# Tuning a nanobody against a Bacillus MinD family protein

A phenylalanine on a strand, close to the nonpolar side chains of a helix, marks the site on our target, a MinD family ATPase domain protein from Bacillus. The binder is a nanobody, with loops CDR1, CDR2 and CDR3. All structures and binding changes here come from computation, not lab measurement.

The target, possibly one domain of the protein: MEYTTTCNLELSERFDYVTIDLEKQFFCIDVVNLQSNTAVLKISINLEKDETMVEGNIIQYDTLYIDTLLQGLKCIAQTCIDRNLRNQEELFAFLEEN

The starting nanobody: DVQLVESGGGLVQPGGSLRLSCAASGFTFSYRGMSWFRQAPGKEREFIGAISWYGGGTYYAVSEKGRFTISRDNSKNTLYLQMNSLRPEDTAVYYCAAGYNLEVGLSEEDYKYWGQGTLVTVSS

Here is the predicted structure of the unmutated complex.
């Protein structure tokens, strides 16, 4: 639904799950800023090794929010393993039902 | 049973402040982006702002930027709207809404669950 009010979003994010690899417990997520239309972070999670890597311009993010984001992504990654969710379509369908 | 229950509405004088809460149950709160909308008498429901599932990404309609702050506490399954510098034009029923997944959008169609609303009246 569109209104006559002008919307100016400070931050708009899309999460593209580039890799969900349940056997390696490895996940790659692109965080895309829709206002700038650029990928701003690339996040890799290896749950087996308990390793994370964040690439991109993290200076624009509050440190607490980055830590909170990483914790949440790890929980979702574990959910993918626990529920055998192999791709973004299956993950997002699961999230919708729960 | 999915429920979104808004509270904190009431009568306030122009220039005043209110903090709205939205208590969520019946679904996994942390899986979903959340949003506030409002509907003034005789008007269509309009987007106020949204917050990402993890709490770090916030989005506001231009007219509300600087006066309203959206936050969430995933440990309490609660969404908040802090409204400052209230004006008579802010008089409306305020609704919280839960998305289908991690993402948020500007339209009503982007949201799966809706609360019943809480009335905010700003009276000069």
């Amino acid at each position: 639904m569109e209104y006559t009010t002008t919307c100016n979003l400070e931050l708009s994010e899309r999460f593209d799950y580039v890799t969900i690899d349940l056997e390696k417990q490895f996940f790659c997520i692109d965080v895309v800023n829709l206002q700038s239309n650029t990928a701003v972070l690339k996040i890799s999670i290896n749950l087996e090794k308990d390793e994370t890597m964040v690439e991109g311009n993290i200076i624009q993010y509050d440190t607490l929010y980055i830590d909170t984001l990483l914790q949440g992504l790890k929980c979702i990654a574990q959910t993918c393993i626990d529920r055998n969710l192999r791709n973004q379509e299956e993950l997002f369908a699961f999230l919708e039902e729960n | 049973d999915v429920q979104l229950v808004e509270s904190g509405g009431g009568l306030v004088q122009p220039g005043g402040s209110l903090r709205l809460s939205c208590a969520a149950s019946g679904f996994t709160f942390s899986y979903r982006g959340m949003s506030w909308f409002r509907q003034a008498p005789g008007k269509e429901r309009e987007f106020i702002g949204a917050i990402s599932w993890y709490g770090g990404g916030t989005y506001y309609a231009v007219s509300e930027k600087g006066r309203f702050t959206i936050s969430r506490d995933n440990s309490k399954n609660t969404l908040y709207l802090q409204m400052n510098s209230l004006r008579p034009e802010d008089t409306a029923v305020y609704y919280c809404a839960a998305g289908y997944n991690l993402e948020v959008g500007l339209s009503e169609e982007d949201y799966k669950y809706w609360g019943q609303g809480t009335l905010v009246t700003v009276s000069s």

Numbering runs sequentially along each chain, not by an antibody scheme. Each mutant is made from, and compared with, the best design so far.

## W53L/G57R/T58I

What does W53L/G57R/T58I do to affinity? Predicted affinity falls sharply. In the starting CDR2, Trp53 lies against the target's Phe15, Leu69, Gly72, Leu73 and Ile76, while the binder's Gly57 and Thr58 only graze the surface. Leucine probably cannot cover so broad a patch, but the mutant has no reliable pose, and any of the replacements could be responsible.

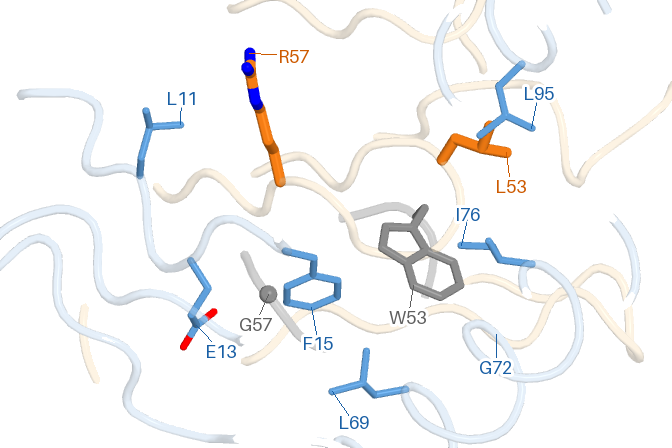
W53L and G57R near target Leu11, Glu13, Phe15 and Ile76, with old side chains gray, new ones orange and target residues blue. The close-ups each come from a single predicted structure, whose polar contacts are dashed; the description keeps to bonds found in a majority of the models.

## T28I/Y31L/L102F

Is T28I/Y31L/L102F a gain or a loss for binding? A predicted loss. In CDR1, Thr28 hydrogen-bonds to target Asn98, and Tyr31 rests on target Phe94, Leu95 and Asn98. CDR3's Leu102 meets the same Leu95. The replacements remove hydroxyls and reshape this packing, but the mutant cannot be placed confidently, and their effects cannot be separated.

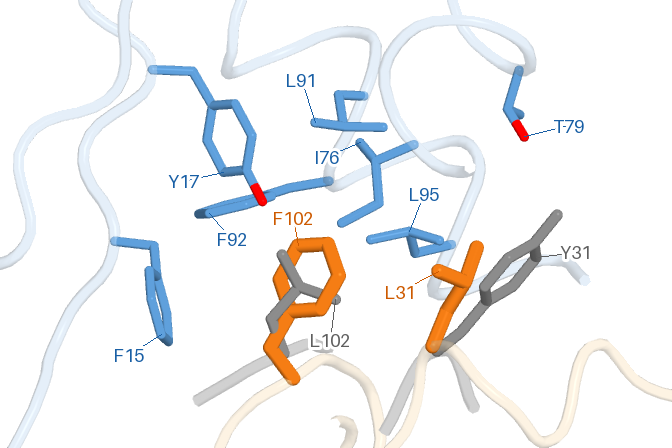
L102F and Y31L near target Phe15, Ile76, Phe92 and Leu95.

## R32M

Does R32M tighten or loosen binding? It loosens it greatly in the prediction. Arg32 in CDR1 lies against target Glu96 and hydrogen-bonds to the backbone there and at Leu95. No dependable pose emerges for the mutant, but methionine's side chain is uncharged and cannot donate hydrogen bonds, a plausible reason for the drop.

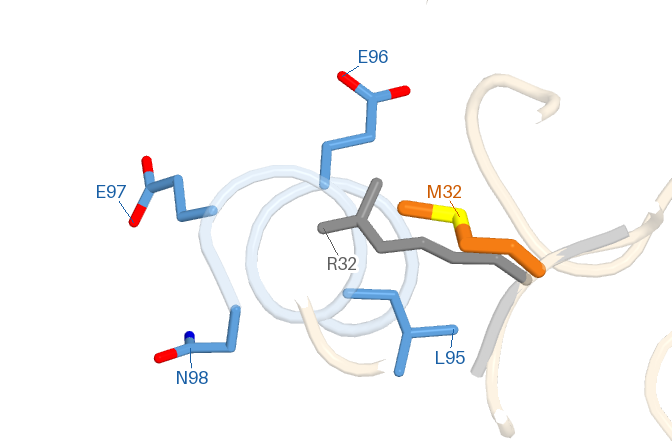
R32M beside target Leu95, Glu96, Glu97 and Asn98.

## G57W

How would binding shift with G57W? It is expected to weaken. Where CDR2's glycine hardly reaches the target, tryptophan hydrogen-bonds to target Glu13 and leans on Tyr61 and Tyr65. Elsewhere, however, binder Tyr100 loses its backbone hydrogen bond with target Glu96. The added bulk may disturb the fit more than its contacts repay.

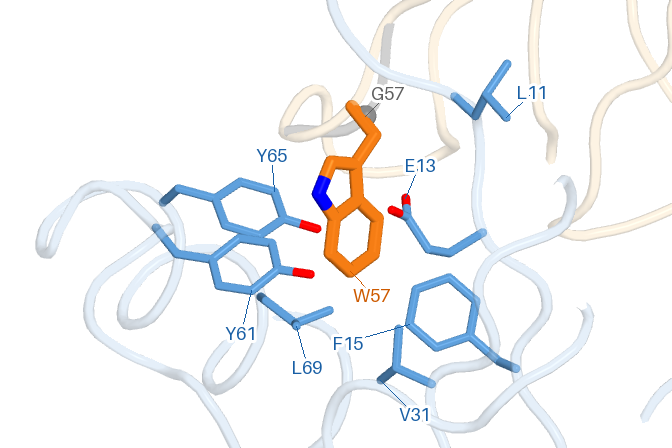
G57W with target Glu13, Tyr61 and Tyr65.

## N101A

How does N101A affect affinity? Predicted affinity rises substantially. Asn101 in CDR3 sits against the target's Phe92 and Leu95, nonpolar company that probably suits an amide poorly. Alanine keeps the Leu95 contact and adds packing and a backbone hydrogen bond with target Glu96.

The nanobody shifts, and its Arg32 and Lys112 form salt bridges with Glu96, although some contacts go, including binder Tyr100's backbone bond. N101A is carried forward in the best design so far.

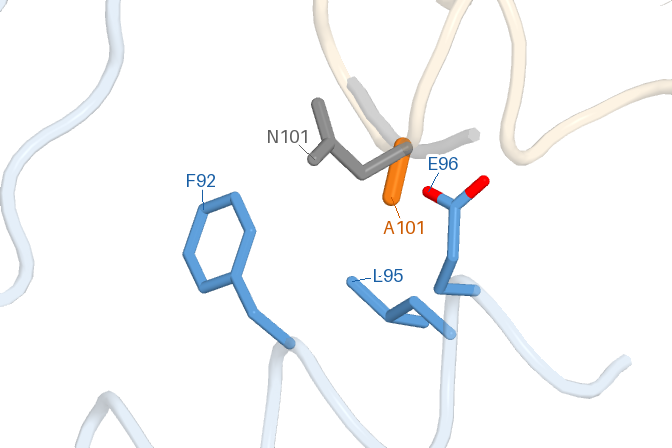
N101A beside target Phe92, Leu95 and Glu96.

## Y31L

Does binding gain or lose from Y31L? The computed result is a loss. Tyr31 in CDR1 now spans target Ile76, Phe94, Leu95 and Asn98, while leucine reaches only Ile76. Contacts in the other loops rearrange too. The aromatic ring seems to offer reach that a shorter nonpolar side chain lacks.

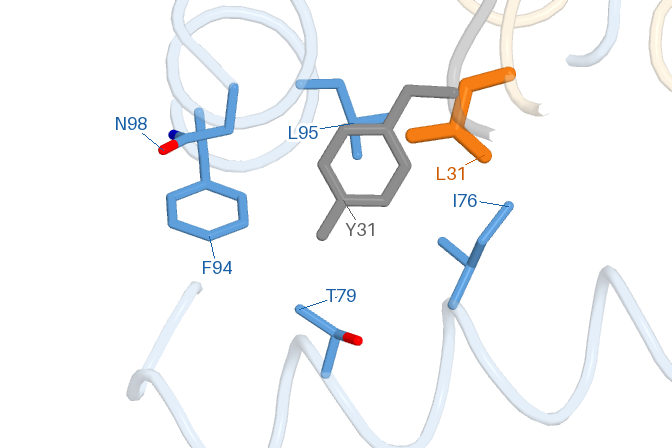
Y31L with target Ile76, Phe94, Leu95 and Asn98.

## Y31D/R32I/L106R

With Y31D/R32I/L106R, is binding tighter or looser? Much looser, as modelled, with no trustworthy pose. CDR1 gives up Tyr31's ring and Arg32's salt bridge to target Glu96, while gaining a negative charge that this acidic region may repel. CDR3's Leu106 only brushes target Ser12 beforehand, though its replacement could also contribute.

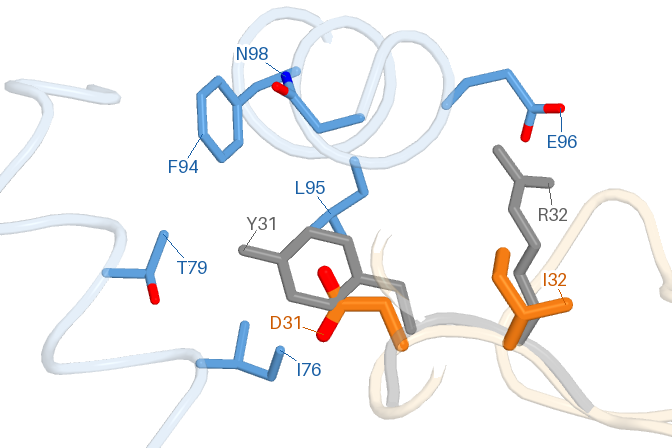
Y31D and R32I laid onto the earlier design's pose, near target Ile76, Leu95, Glu96 and Asn98.

## Y54R/T58I/K112E

Which way would Y54R/T58I/K112E move binding? It is predicted to weaken severely. CDR2's Tyr54 hydrogen-bonds to target Glu13 and Tyr65, and binder Thr58 to the backbone of target Thr5. CDR3's Lys112 pairs with target Glu96, so reversing its charge could turn attraction into repulsion. The mutant's placement is uncertain, as is each replacement's share of the loss.

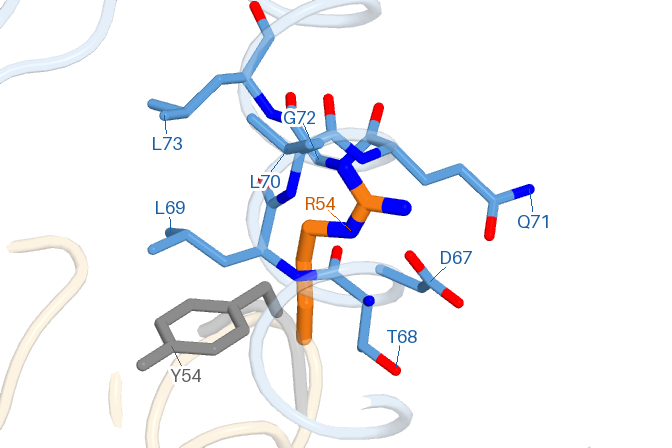
Y54R laid onto the earlier design's pose, near target Thr68, Leu69 and Gly72.

## L102I

What is the effect of L102I on affinity? Computed affinity drops steeply. Leu102 in CDR3 nestles against target Phe92 and Leu95, and its isomer yields no convincing pose. Isoleucine is similarly nonpolar but branches closer to the backbone, which suggests that shape matters here.

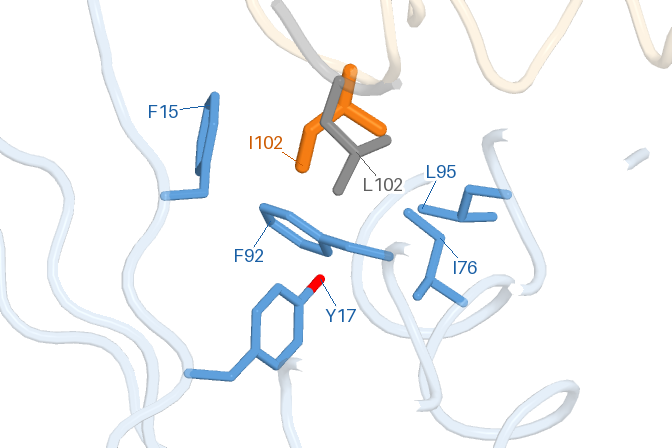
L102I among target Phe15, Tyr17, Ile76, Phe92 and Leu95.

## Y54N

Is Y54N a gain or a loss? A large predicted loss. Besides hydrogen-bonding to target Glu13 and Tyr65, CDR2's Tyr54 presses against Phe15, Tyr65, Thr68 and Leu69. Asparagine holds only Thr68, through packing and a bond to its backbone. The pose shifts, and binder Tyr31 leaves target Ile76 and Phe94. A small polar group apparently cannot stand in for the ring.

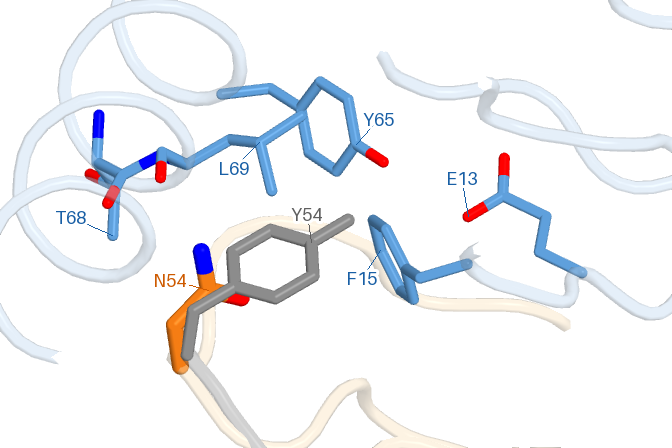
Y54N with target Glu13, Phe15, Tyr65, Thr68 and Leu69.

## R32N

Is binding tightened or loosened by R32N? Loosened, according to the prediction. Binder Arg32 holds target Glu96 through a salt bridge and a hydrogen bond to its backbone. Asparagine finds no lasting contact, and the nanobody moves. Together with R32M, this suggests that the position needs both length and a positively charged, hydrogen-bonding tip.

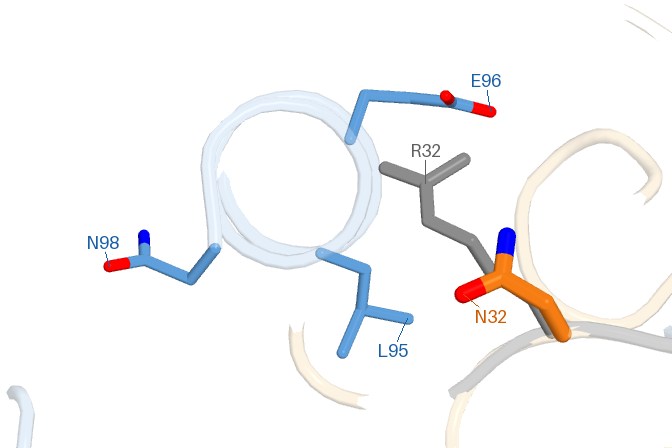
R32N beside target Leu95, Glu96 and Asn98.

## G55I/Y100R/L102Q

How would binding respond to G55I/Y100R/L102Q? It is expected to weaken greatly. Beforehand, CDR2's Gly55 skims the target, CDR3's Tyr100 rests on target Glu96, and binder Leu102 meets target Phe92 and Leu95. Polar glutamine may suit that last spot poorly, but the mutant has no reliable pose and the cause is not isolated.

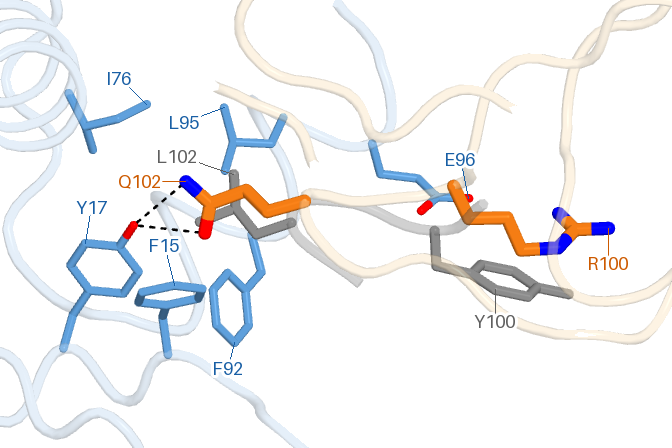
L102Q and Y100R near target Phe15, Phe92, Leu95 and Glu96.

## Y100F

What does Y100F do to affinity? It has no discernible predicted effect. Phenylalanine in CDR3 lies against target Glu96 just as tyrosine does, so the hydroxyl appears dispensable. The best design so far keeps Tyr100.

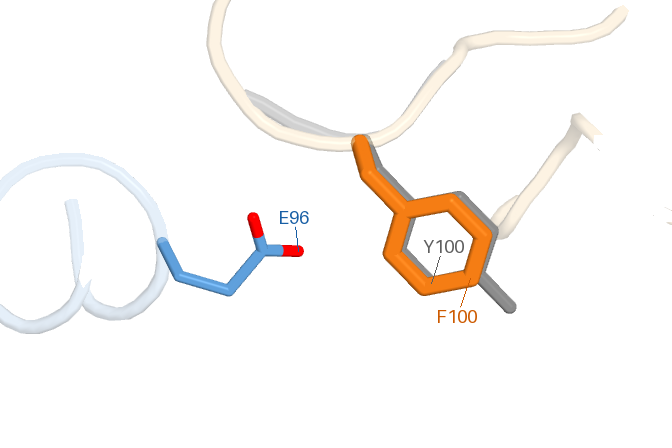
Y100F beside target Glu96.

## T28Q/A101I/L106T

Does T28Q/A101I/L106T bring a gain or a loss? A predicted gain. In CDR3, Ile101 reaches target Phe92 as well as Leu95 and Glu96, though without alanine's backbone bond. Binder Thr106 hydrogen-bonds to target Glu10, where leucine merely grazed Ser12. CDR1's Gln28 retains a bond to the backbone of target Asn98.

The pose shifts, bringing binder Leu102 against target Phe15 and Ile76, with a backbone hydrogen bond to Phe15, while binder Tyr31 and Arg32 shed some contacts. The result fits a nonpolar preference at 101, but no replacement can take sole credit. All three are carried forward.

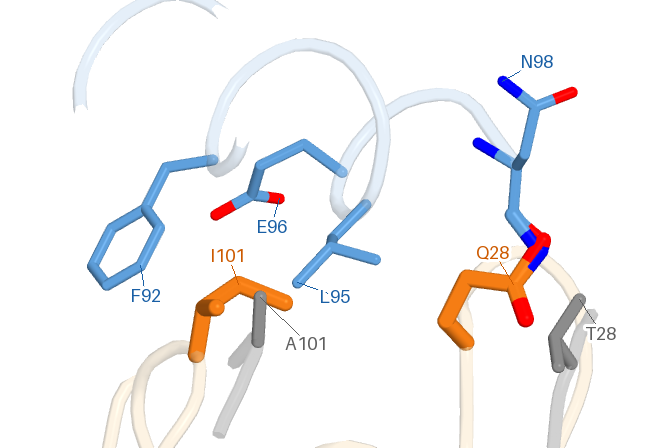
A101I and T28Q with target Phe92, Leu95, Glu96 and Asn98.

## Q28S/I51W/W53G

Does Q28S/I51W/W53G tighten or loosen binding? Modelled binding loosens. Binder Ser28 preserves glutamine's contacts with target Asn98, and CDR2's position 51 stays marginal with either side chain. Binder Gly53, however, loses tryptophan's hold on target Phe15, Gly72, Leu73 and Ile76, and the pose shifts. The missing ring is the likeliest cause, though it is not tested alone.

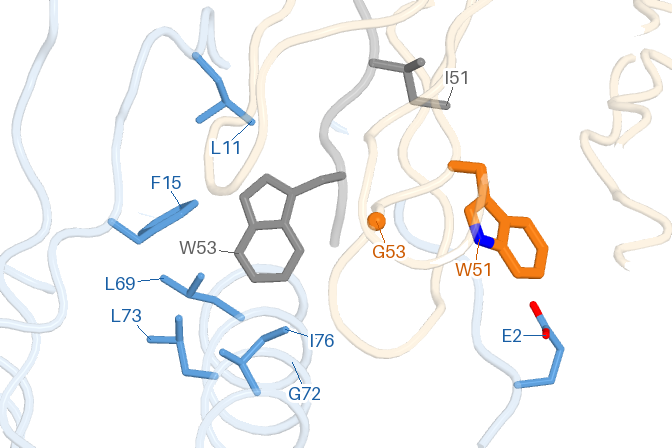
W53G and I51W with target Glu2, Leu11, Phe15, Leu73 and Ile76.

## E103D/G105E/Y113L

How would binding shift with E103D/G105E/Y113L? It is predicted to weaken sharply. In CDR3, Glu103 lies against target Arg14 and Leu34, whereas the shorter aspartate scarcely makes contact. Binder positions 105 and 113 touch little before or after. The nanobody moves, losing its Leu102 backbone bond to target Phe15 and its Lys112 salt bridge to target Glu96. Together, the replacements may unsettle the loop.

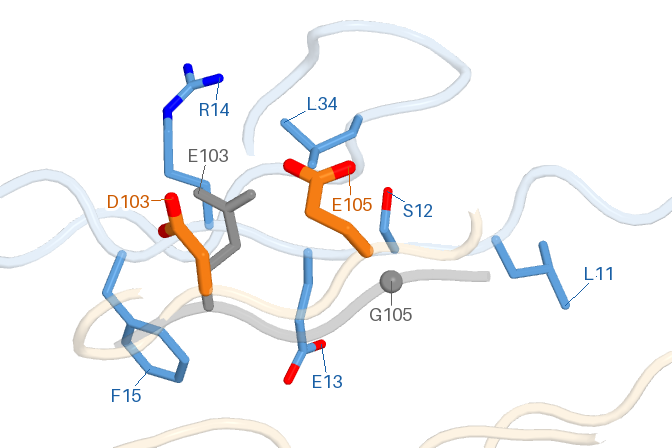
E103D and G105E near target Ser12, Glu13, Arg14, Phe15 and Leu34.

## A50I

How does A50I affect affinity? Predicted affinity decreases. Ala50 in CDR2 just brushes target Leu11, and isoleucine makes no consistent contact. These local contacts do not explain the result. The effect may be indirect, since CDR3 gains contacts with target Leu11 and Ser12 but loses packing against Phe15 and Leu34.

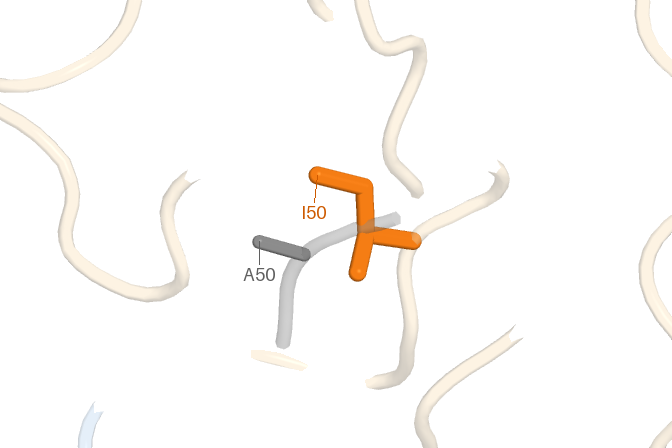
A50I, with no target residue close enough to be drawn.

## The resulting design: T28Q/N101I/L106T

The best design overall comes from N101A followed by T28Q/A101I/L106T. Its predicted binding is far better than the start's, and its interface is modelled with moderate confidence.

Its sequence: DVQLVESGGGLVQPGGSLRLSCAASGFQFSYRGMSWFRQAPGKEREFIGAISWYGGGTYYAVSEKGRFTISRDNSKNTLYLQMNSLRPEDTAVYYCAAGYILEVGTSEEDYKYWGQGTLVTVSS

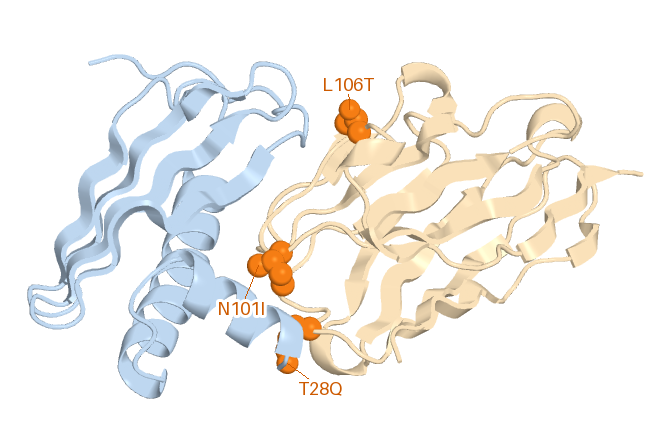
The whole final complex, with the target pale blue, the binder pale orange and the side chains that differ from the start as orange spheres.

## What this target wants from a binder

The predictions favor aromatic side chains over the target's nonpolar patch. Binder Trp53 covers target Phe15, Gly72, Leu73 and Ile76. Binder Tyr54 combines packing with a hydrogen bond to target Glu13, and binder Tyr31 spans target Ile76 and Leu95.

In CDR3, they favor a nonpolar residue at 101, facing target Phe92 and Leu95, and leucine at 102. The backbones of binder Leu102 and Val104 pair with the target strand at Phe15 and Glu13, with binder Glu103 resting on target Arg14 and Leu34.

Around this core, they favor long, positive side chains at binder positions 32 and 112 to meet target Glu96. The binder's polar Gln28 and Thr106 bond to target Asn98 and Glu10, though their individual value is unknown.

The predictions argue against trading the binder's rings at 31, 53 and 54 for smaller side chains, removing positive charge near target Glu96, placing asparagine at binder position 101, changing the branching at 102, or adding bulk at 50 and 57.